Student: How can a small helical binder grip a surface where greasy side chains, polar groups and positive charges lie close together? The target is a bacterial HPr domain-containing protein.

Target sequence: MIQEHITIQNKLGLHTRAAAKLVDTAKKFSSRIELTYRNRTVDCKSIMGLITLGAQKNHVLDVTISGEDEKEALNAIKKIVDEKFGED

Starting minibinder: GIPLNLIFRFIYEFMKGIAKGYKAKEIDKFEKVFKGIAKIIKKILKKLLSKEDMDELKDFFKLLKKELVKQIKANQ

In silico complex, binder last:
């Protein structure tokens, strides 16, 4: 089990398009992936969970990952967040 | 501005409740109901939301329909 922090860096935050890209990345892995923000925990593979979370630029999320590929999943999630979901 | 995540959460729960009344064979009926409700909601919120927020709302409805159709199919 991995527990880490990620910081949203893109201008629009976890809006609809960014959330879709994060879901597509998360679904590549068999691990359970959860994001927690302001006492709400959502499945990172749920588009409706991510959109309703309300995470915006500079917000810090807790990420919890459990599974055989948990390290690879963390690396992929950190990468897409650090790349600002391909947005400026 | 208005917190879009709260608006989206309300819409999701409302439409999810409606979707539970449909079976996989009734998806065409659900999509007609969804379209009608979405049009009404967009018309109302157009008066309150910025152009950017309205674009997000339109994208949200596209994803929501796709998600609820998946849920209806899974519930056979």
């Amino acid at each position: 089990m991995i527990q880490e922090h990620i910081t949203i860096q893109n201008k629009l935050g976890l809006h609809t398009r960014a959330a879709a890209k994060l879901v597509d990345t998360a679904k590549k892995f068999s691990s359970r992936i959860e994001l927690t923000y302001r006492n709400r925990t959502v499945d990172c593979k749920s588009i409706m969970g991510l959109i309703t979370l309300g995470a915006q630029k500079n917000h810090v999320l807790d990420v919890t990952i459990s599974g055989e590929d948990e390290k690879e999943a963390l690396n992929a999630i950190k990468k897409i967040v650090d790349e600002k979901f391909g947005e400026d | 501005g208005i917190p879009l995540n709260l608006i989206f959460r309300f819409i999701y729960e409302f439409m999810k409740g409606i979707a539970k009344g449909y079976k996989a064979k009734e998806i065409d009926k659900f999509e007609k109901v969804f379209k009608g409700i979405a049009k009404i909601i967009k018309k109302i919120l157009k008066k309150l939301l910025s152009k950017e927020d309205m674009d997000e709302l339109k994208d949200f409805f596209k994803l929501l329909k796709k998600e609820l159709v998946k849920q209806i199919k899974a519930n056979q």

Tutor: It has to offer contacts that repay the cost of displacing water. All structures and outcomes here are computational estimates, not measurements.

Student: Binder F8, in helix 1, rests against target I51. What does F8K do?

Tutor: The modelled interface holds about level, so the starting design remains the running best. K8 hydrogen-bonds to the backbone of target I51, while binder F60 loses contact with target M48. The polar gain may offset the lost packing.

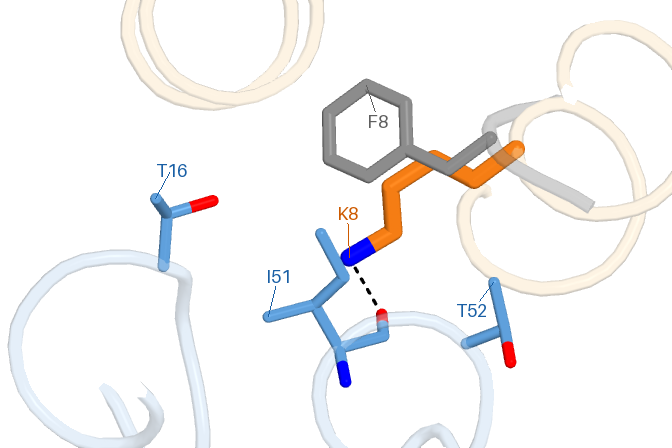
F8K beside target T16, I51 and T52, with the old side chain gray, the new one orange and target residues blue. Each close-up shows one of several predicted models, with close polar atoms joined by dashes; the text counts only contacts that most of the models share.

Student: In helix 3, binder E56 touches and hydrogen-bonds to target H15 and T16, including the T16 backbone. What about E56D?

Tutor: The modelled interface improves, making this the running best. D56 keeps the bonds to T16 and gives up H15. The shorter side chain probably holds its carboxylate there with less flexibility to lose.

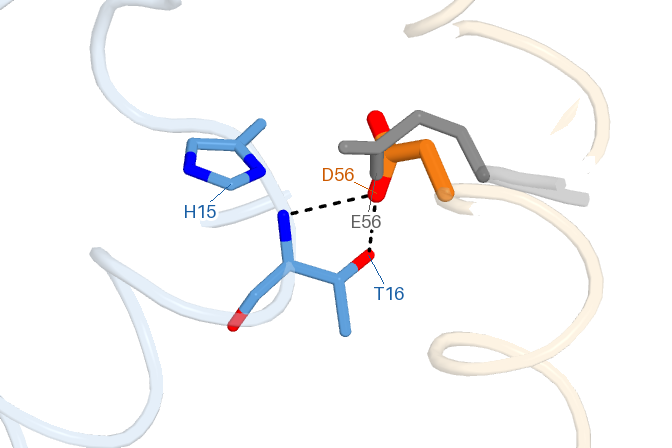
E56D beside target H15 and T16.

Student: Binder Y22 sits in a loop with no lasting target contact. Does Y22F matter?

Tutor: The modelled interface is essentially unchanged, and the substitution is not kept. F22 also stays off the target, which may be why the hydroxyl is dispensable. Elsewhere, binder N5 picks up contact with target L53.

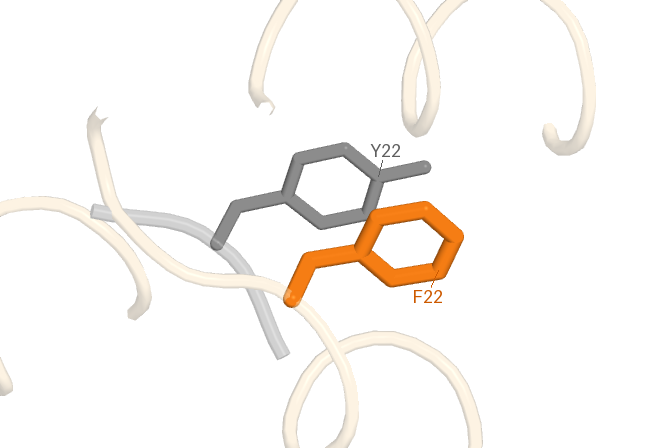
Y22F, with no target residue near enough to draw.

Student: Suppose K25G, at a loop position off the interface, accompanies D56E, replacing the aspartate bonded to target T16?

Tutor: The modelled interface deteriorates, so neither stays. G25 makes no steady contact, and E56 bonds to target H15 and T16. Undoing the earlier gain is the likely cause, though the glycine may contribute.

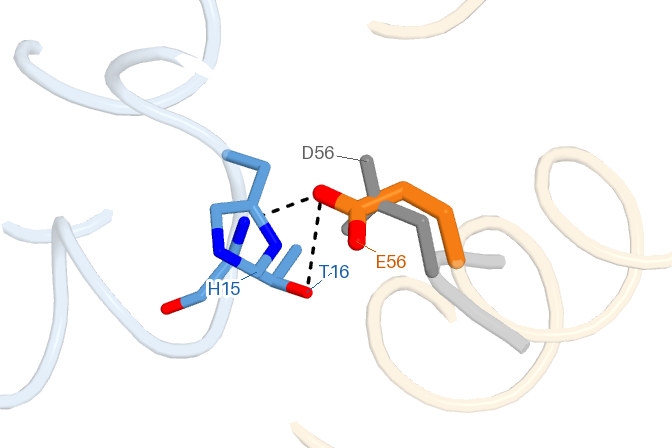
D56E beside target H15 and T16.

Student: Binder Y12 in helix 1 lies against target M48, and F60 in helix 3 covers M48 and I51. How does Y12Q with F60A fare?

Tutor: There is a large deterioration in the modelled interface, and the pair is dropped. No reliable pose emerges. Removing both rings plausibly strips the cover from a hydrophobic patch, but their effects cannot be separated.

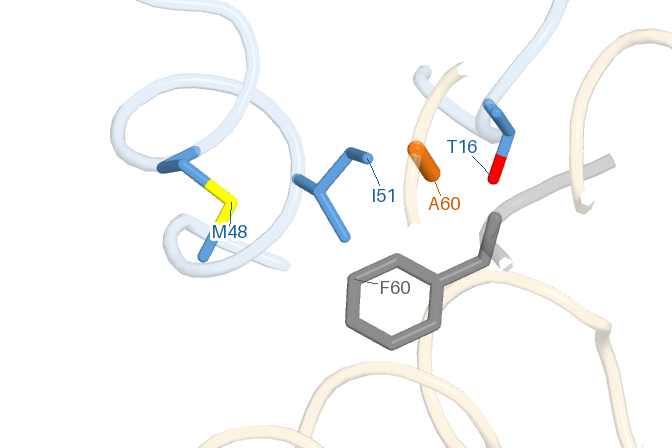
F60A with target T16, M48 and I51.

Student: What if D56E, at the contact with target T16, is paired with K65Y, at a helix 3 position without a steady partner?

Tutor: The modelled interface deteriorates, leaving the running best as it is. Y65 finds no partner either, and E56 again bonds to target H15 and T16. Glutamate is the shared feature of this setback and the one with K25G, suggesting that length matters more than reaching H15.

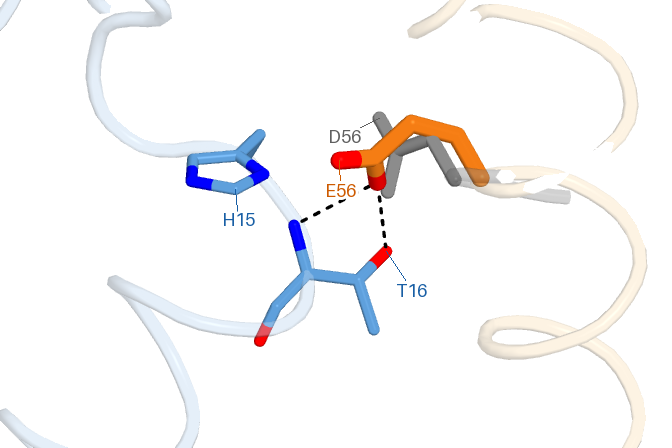
D56E near target H15 and T16.

Student: Binder D59, in helix 3, touches target T16 and forms a salt bridge with target R17. What happens with D59W?

Tutor: The modelled interface deteriorates sharply, so D59 stays. The binder cannot be placed with confidence. Tryptophan has no charge to pair with arginine, and its bulk may also crowd the site.

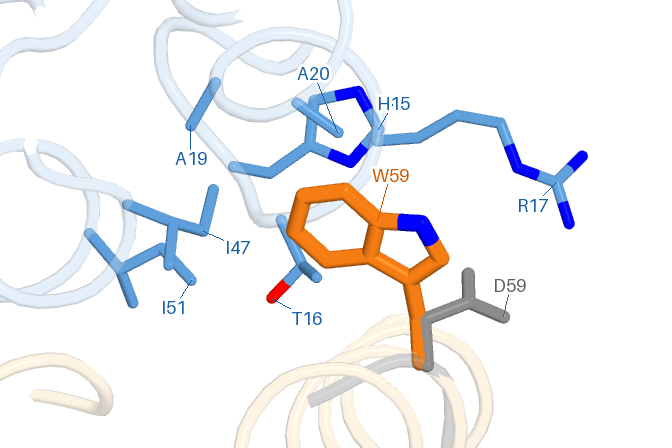
D59W laid onto the earlier design's pose, with target residues including H15, T16 and R17.

Student: Further along helix 3, binder E67 leans on target M48. And E67L?

Tutor: This improves the modelled interface and joins E56D in the running best. L67 still meets M48, although binder L64 no longer does. A nonpolar side chain probably suits the methionine's surroundings better than a carboxylate, which prefers water.

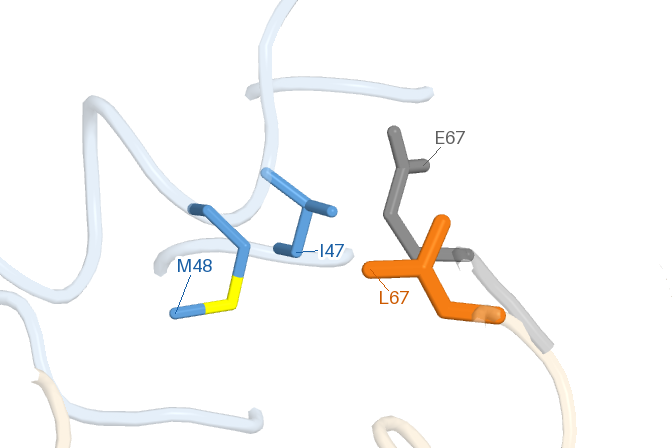
E67L beside target I47 and M48.

Student: Binder Y12 and F60 share target M48, with F60 also on I51. What comes of Y12F plus F60V?

Tutor: The modelled interface deteriorates greatly, and both are discarded. There is no trustworthy pose to inspect. Both replacements are hydrophobic, so that alone seems insufficient: valine may be too small, the tyrosine hydroxyl may matter, or both.

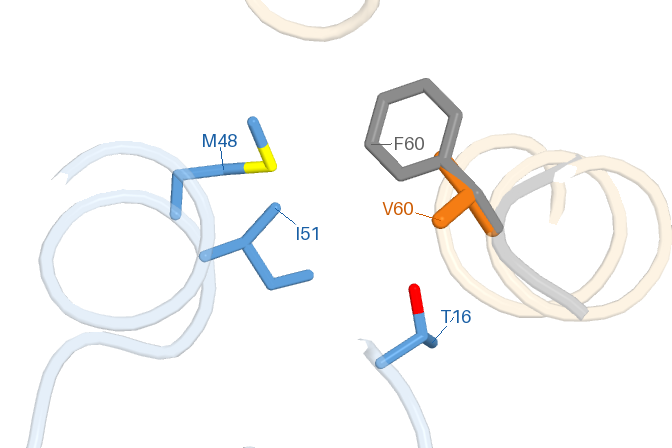
F60V laid onto the earlier design's pose, with target T16, M48 and I51.

Student: Binder D56 now touches target H15 as well as bonding to T16. What does D56T give?

Tutor: A steep deterioration of the modelled interface, so aspartate stays. The new contacts are uncertain. Threonine can hydrogen-bond, but its neutral, branched side chain probably cannot reproduce a carboxylate's hold on the T16 backbone and hydroxyl.

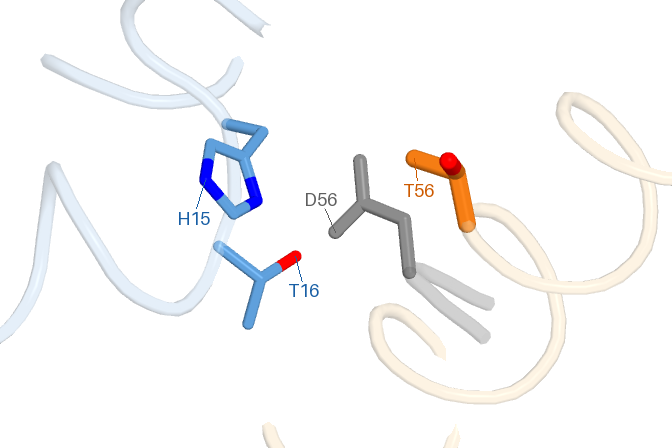
D56T beside target H15 and T16.

Student: In helix 1, binder F8 contacts target I51, while R9 touches target T52 and lies near target R40. How about F8K with R9T?

Tutor: Together they improve the modelled interface, and both enter the running best. K8 lies against I51 and hydrogen-bonds to target T16. T9 keeps the T52 contact, though binder N5 stops packing there. Relieving repulsion between the arginines is a plausible reason, since F8K alone made little difference earlier, but the lysine's new bond could also help.

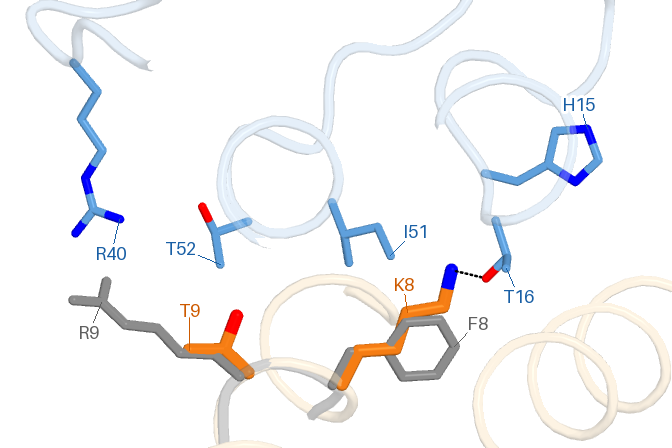
F8K and R9T with target H15, T16, R40, I51 and T52.

Student: What if D56Y replaces the aspartate that meets target H15 and T16?

Tutor: The modelled interface deteriorates severely, and D56 is retained. No dependable placement is found. A large neutral ring probably fits poorly where a compact acid accepts hydrogen bonds.

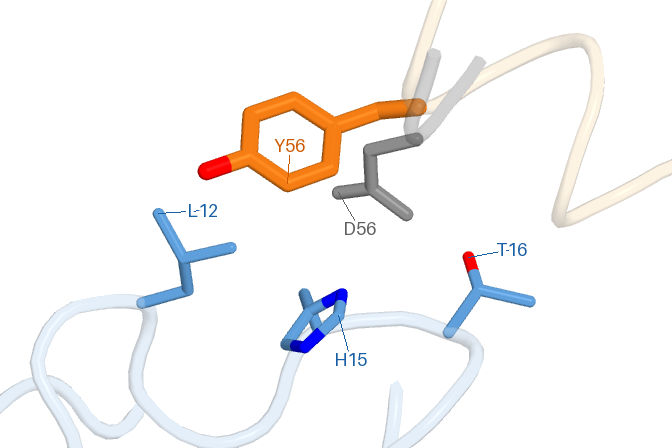
D56Y with target L12, H15 and T16.

Student: Binder N5, in helix 1, bonds to the backbone of target T52 and touches G54. Binder D59 contacts target T16 and pairs with R17. What about N5S with D59E?

Tutor: Neither is kept, because the modelled interface deteriorates. S5 loses the backbone bond and only grazes target I51 and G54, whereas E59 preserves the packing and salt bridge. That points toward serine's shorter reach, without clearing the longer acid.

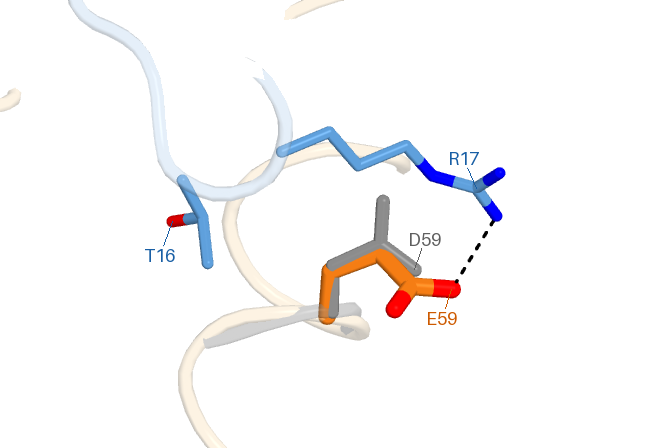
D59E beside target T16 and R17.

Student: Binder K8 meets target T16 and I51, and L63 in helix 3 nestles against target T16 and I47. What follows from K8R with L63R?

Tutor: The modelled interface deteriorates heavily, and the running best stands. The pose is too uncertain to read. Forcing a charge against I47 could be costly, although the larger residue at binder position 8 might also interfere.

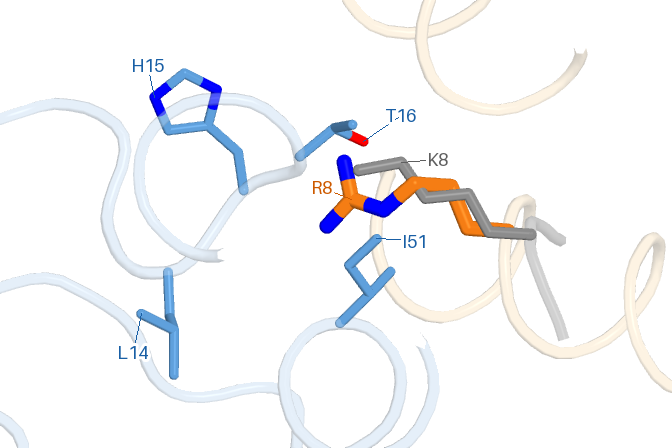
K8R with target L14, H15, T16 and I51.

Student: Binder T9 rests on target T52. What does T9R do by itself?

Tutor: With arginine back, the modelled interface deteriorates, so T9 stays. R9 touches T52 and bonds to its backbone, but again sits near target R40. Repulsion apparently outweighs the added bond, and this single reversal supports a contribution from R9T in the earlier pair.

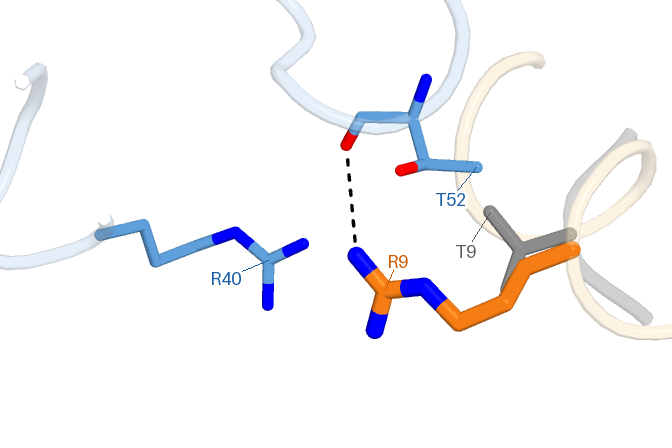
T9R beside target R40 and T52.

Student: Binder D59 contacts target T16 and salt-bridges to R17, while binder L67 now just brushes target M48. How does D59N with L67I turn out?

Tutor: The modelled interface deteriorates by a wide margin, and neither is adopted. I67 contacts target I47 and M48, but N59 keeps only T16. Asparagine is about the size of aspartate without its charge, so the lost salt bridge is the likeliest cause, though it is not isolated here.

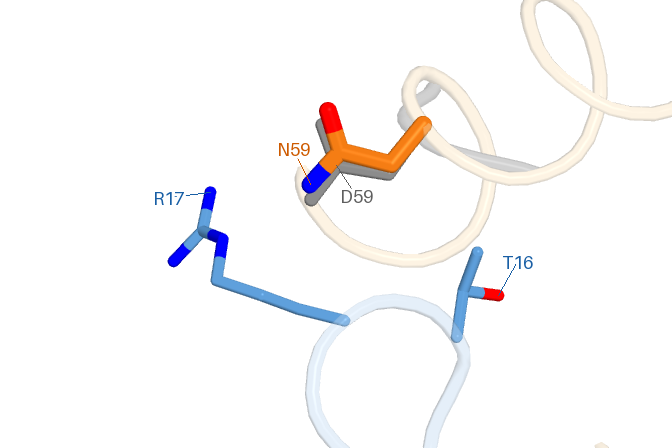
D59N beside target T16 and R17.

Student: Which design is best overall?

Tutor: The one carrying F8K, R9T, E56D and E67L. Its modelled interface is greatly improved over the start and is confidently predicted.

Final sequence: GIPLNLIKTFIYEFMKGIAKGYKAKEIDKFEKVFKGIAKIIKKILKKLLSKEDMDDLKDFFKLLKKLLVKQIKANQ

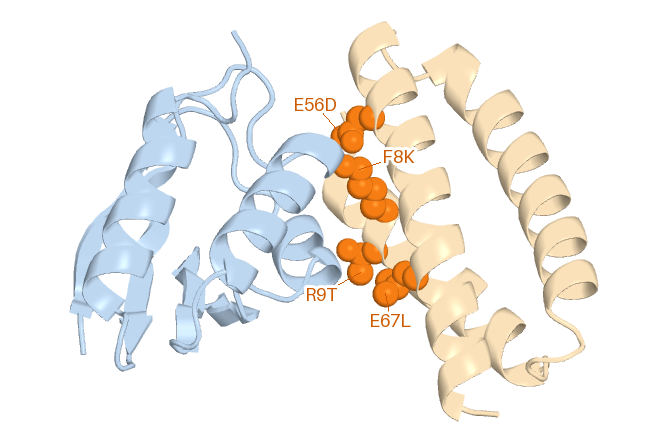
The final complex, with the target pale blue, the binder pale orange and side chains that differ from the start as orange spheres.

Student: What does this target want from a binder?

Tutor: The predictions favor a hydrophobic patch bordered by well-placed acids. Binder Y12, F60 and L63 cover target I47, M48 and I51, and nearby position 67 does better as leucine than glutamate. Binder position 56 favors aspartate, bonded to target T16, and position 59 an acid facing target R17. Binder E52, never varied, adds a salt bridge to target K11 and touches L12.

In helix 1, the favored design has N5 bonded to the backbone of target T52, K8 reaching target T16 and I51, and a neutral threonine at position 9. The predictions argue against arginine near target R40 and against lengthening or neutralizing D56. With less certainty about individual causes, they also discourage removing the charge at binder position 59, shrinking the aromatic pair at 12 and 60, or putting arginines at 8 and 63 together.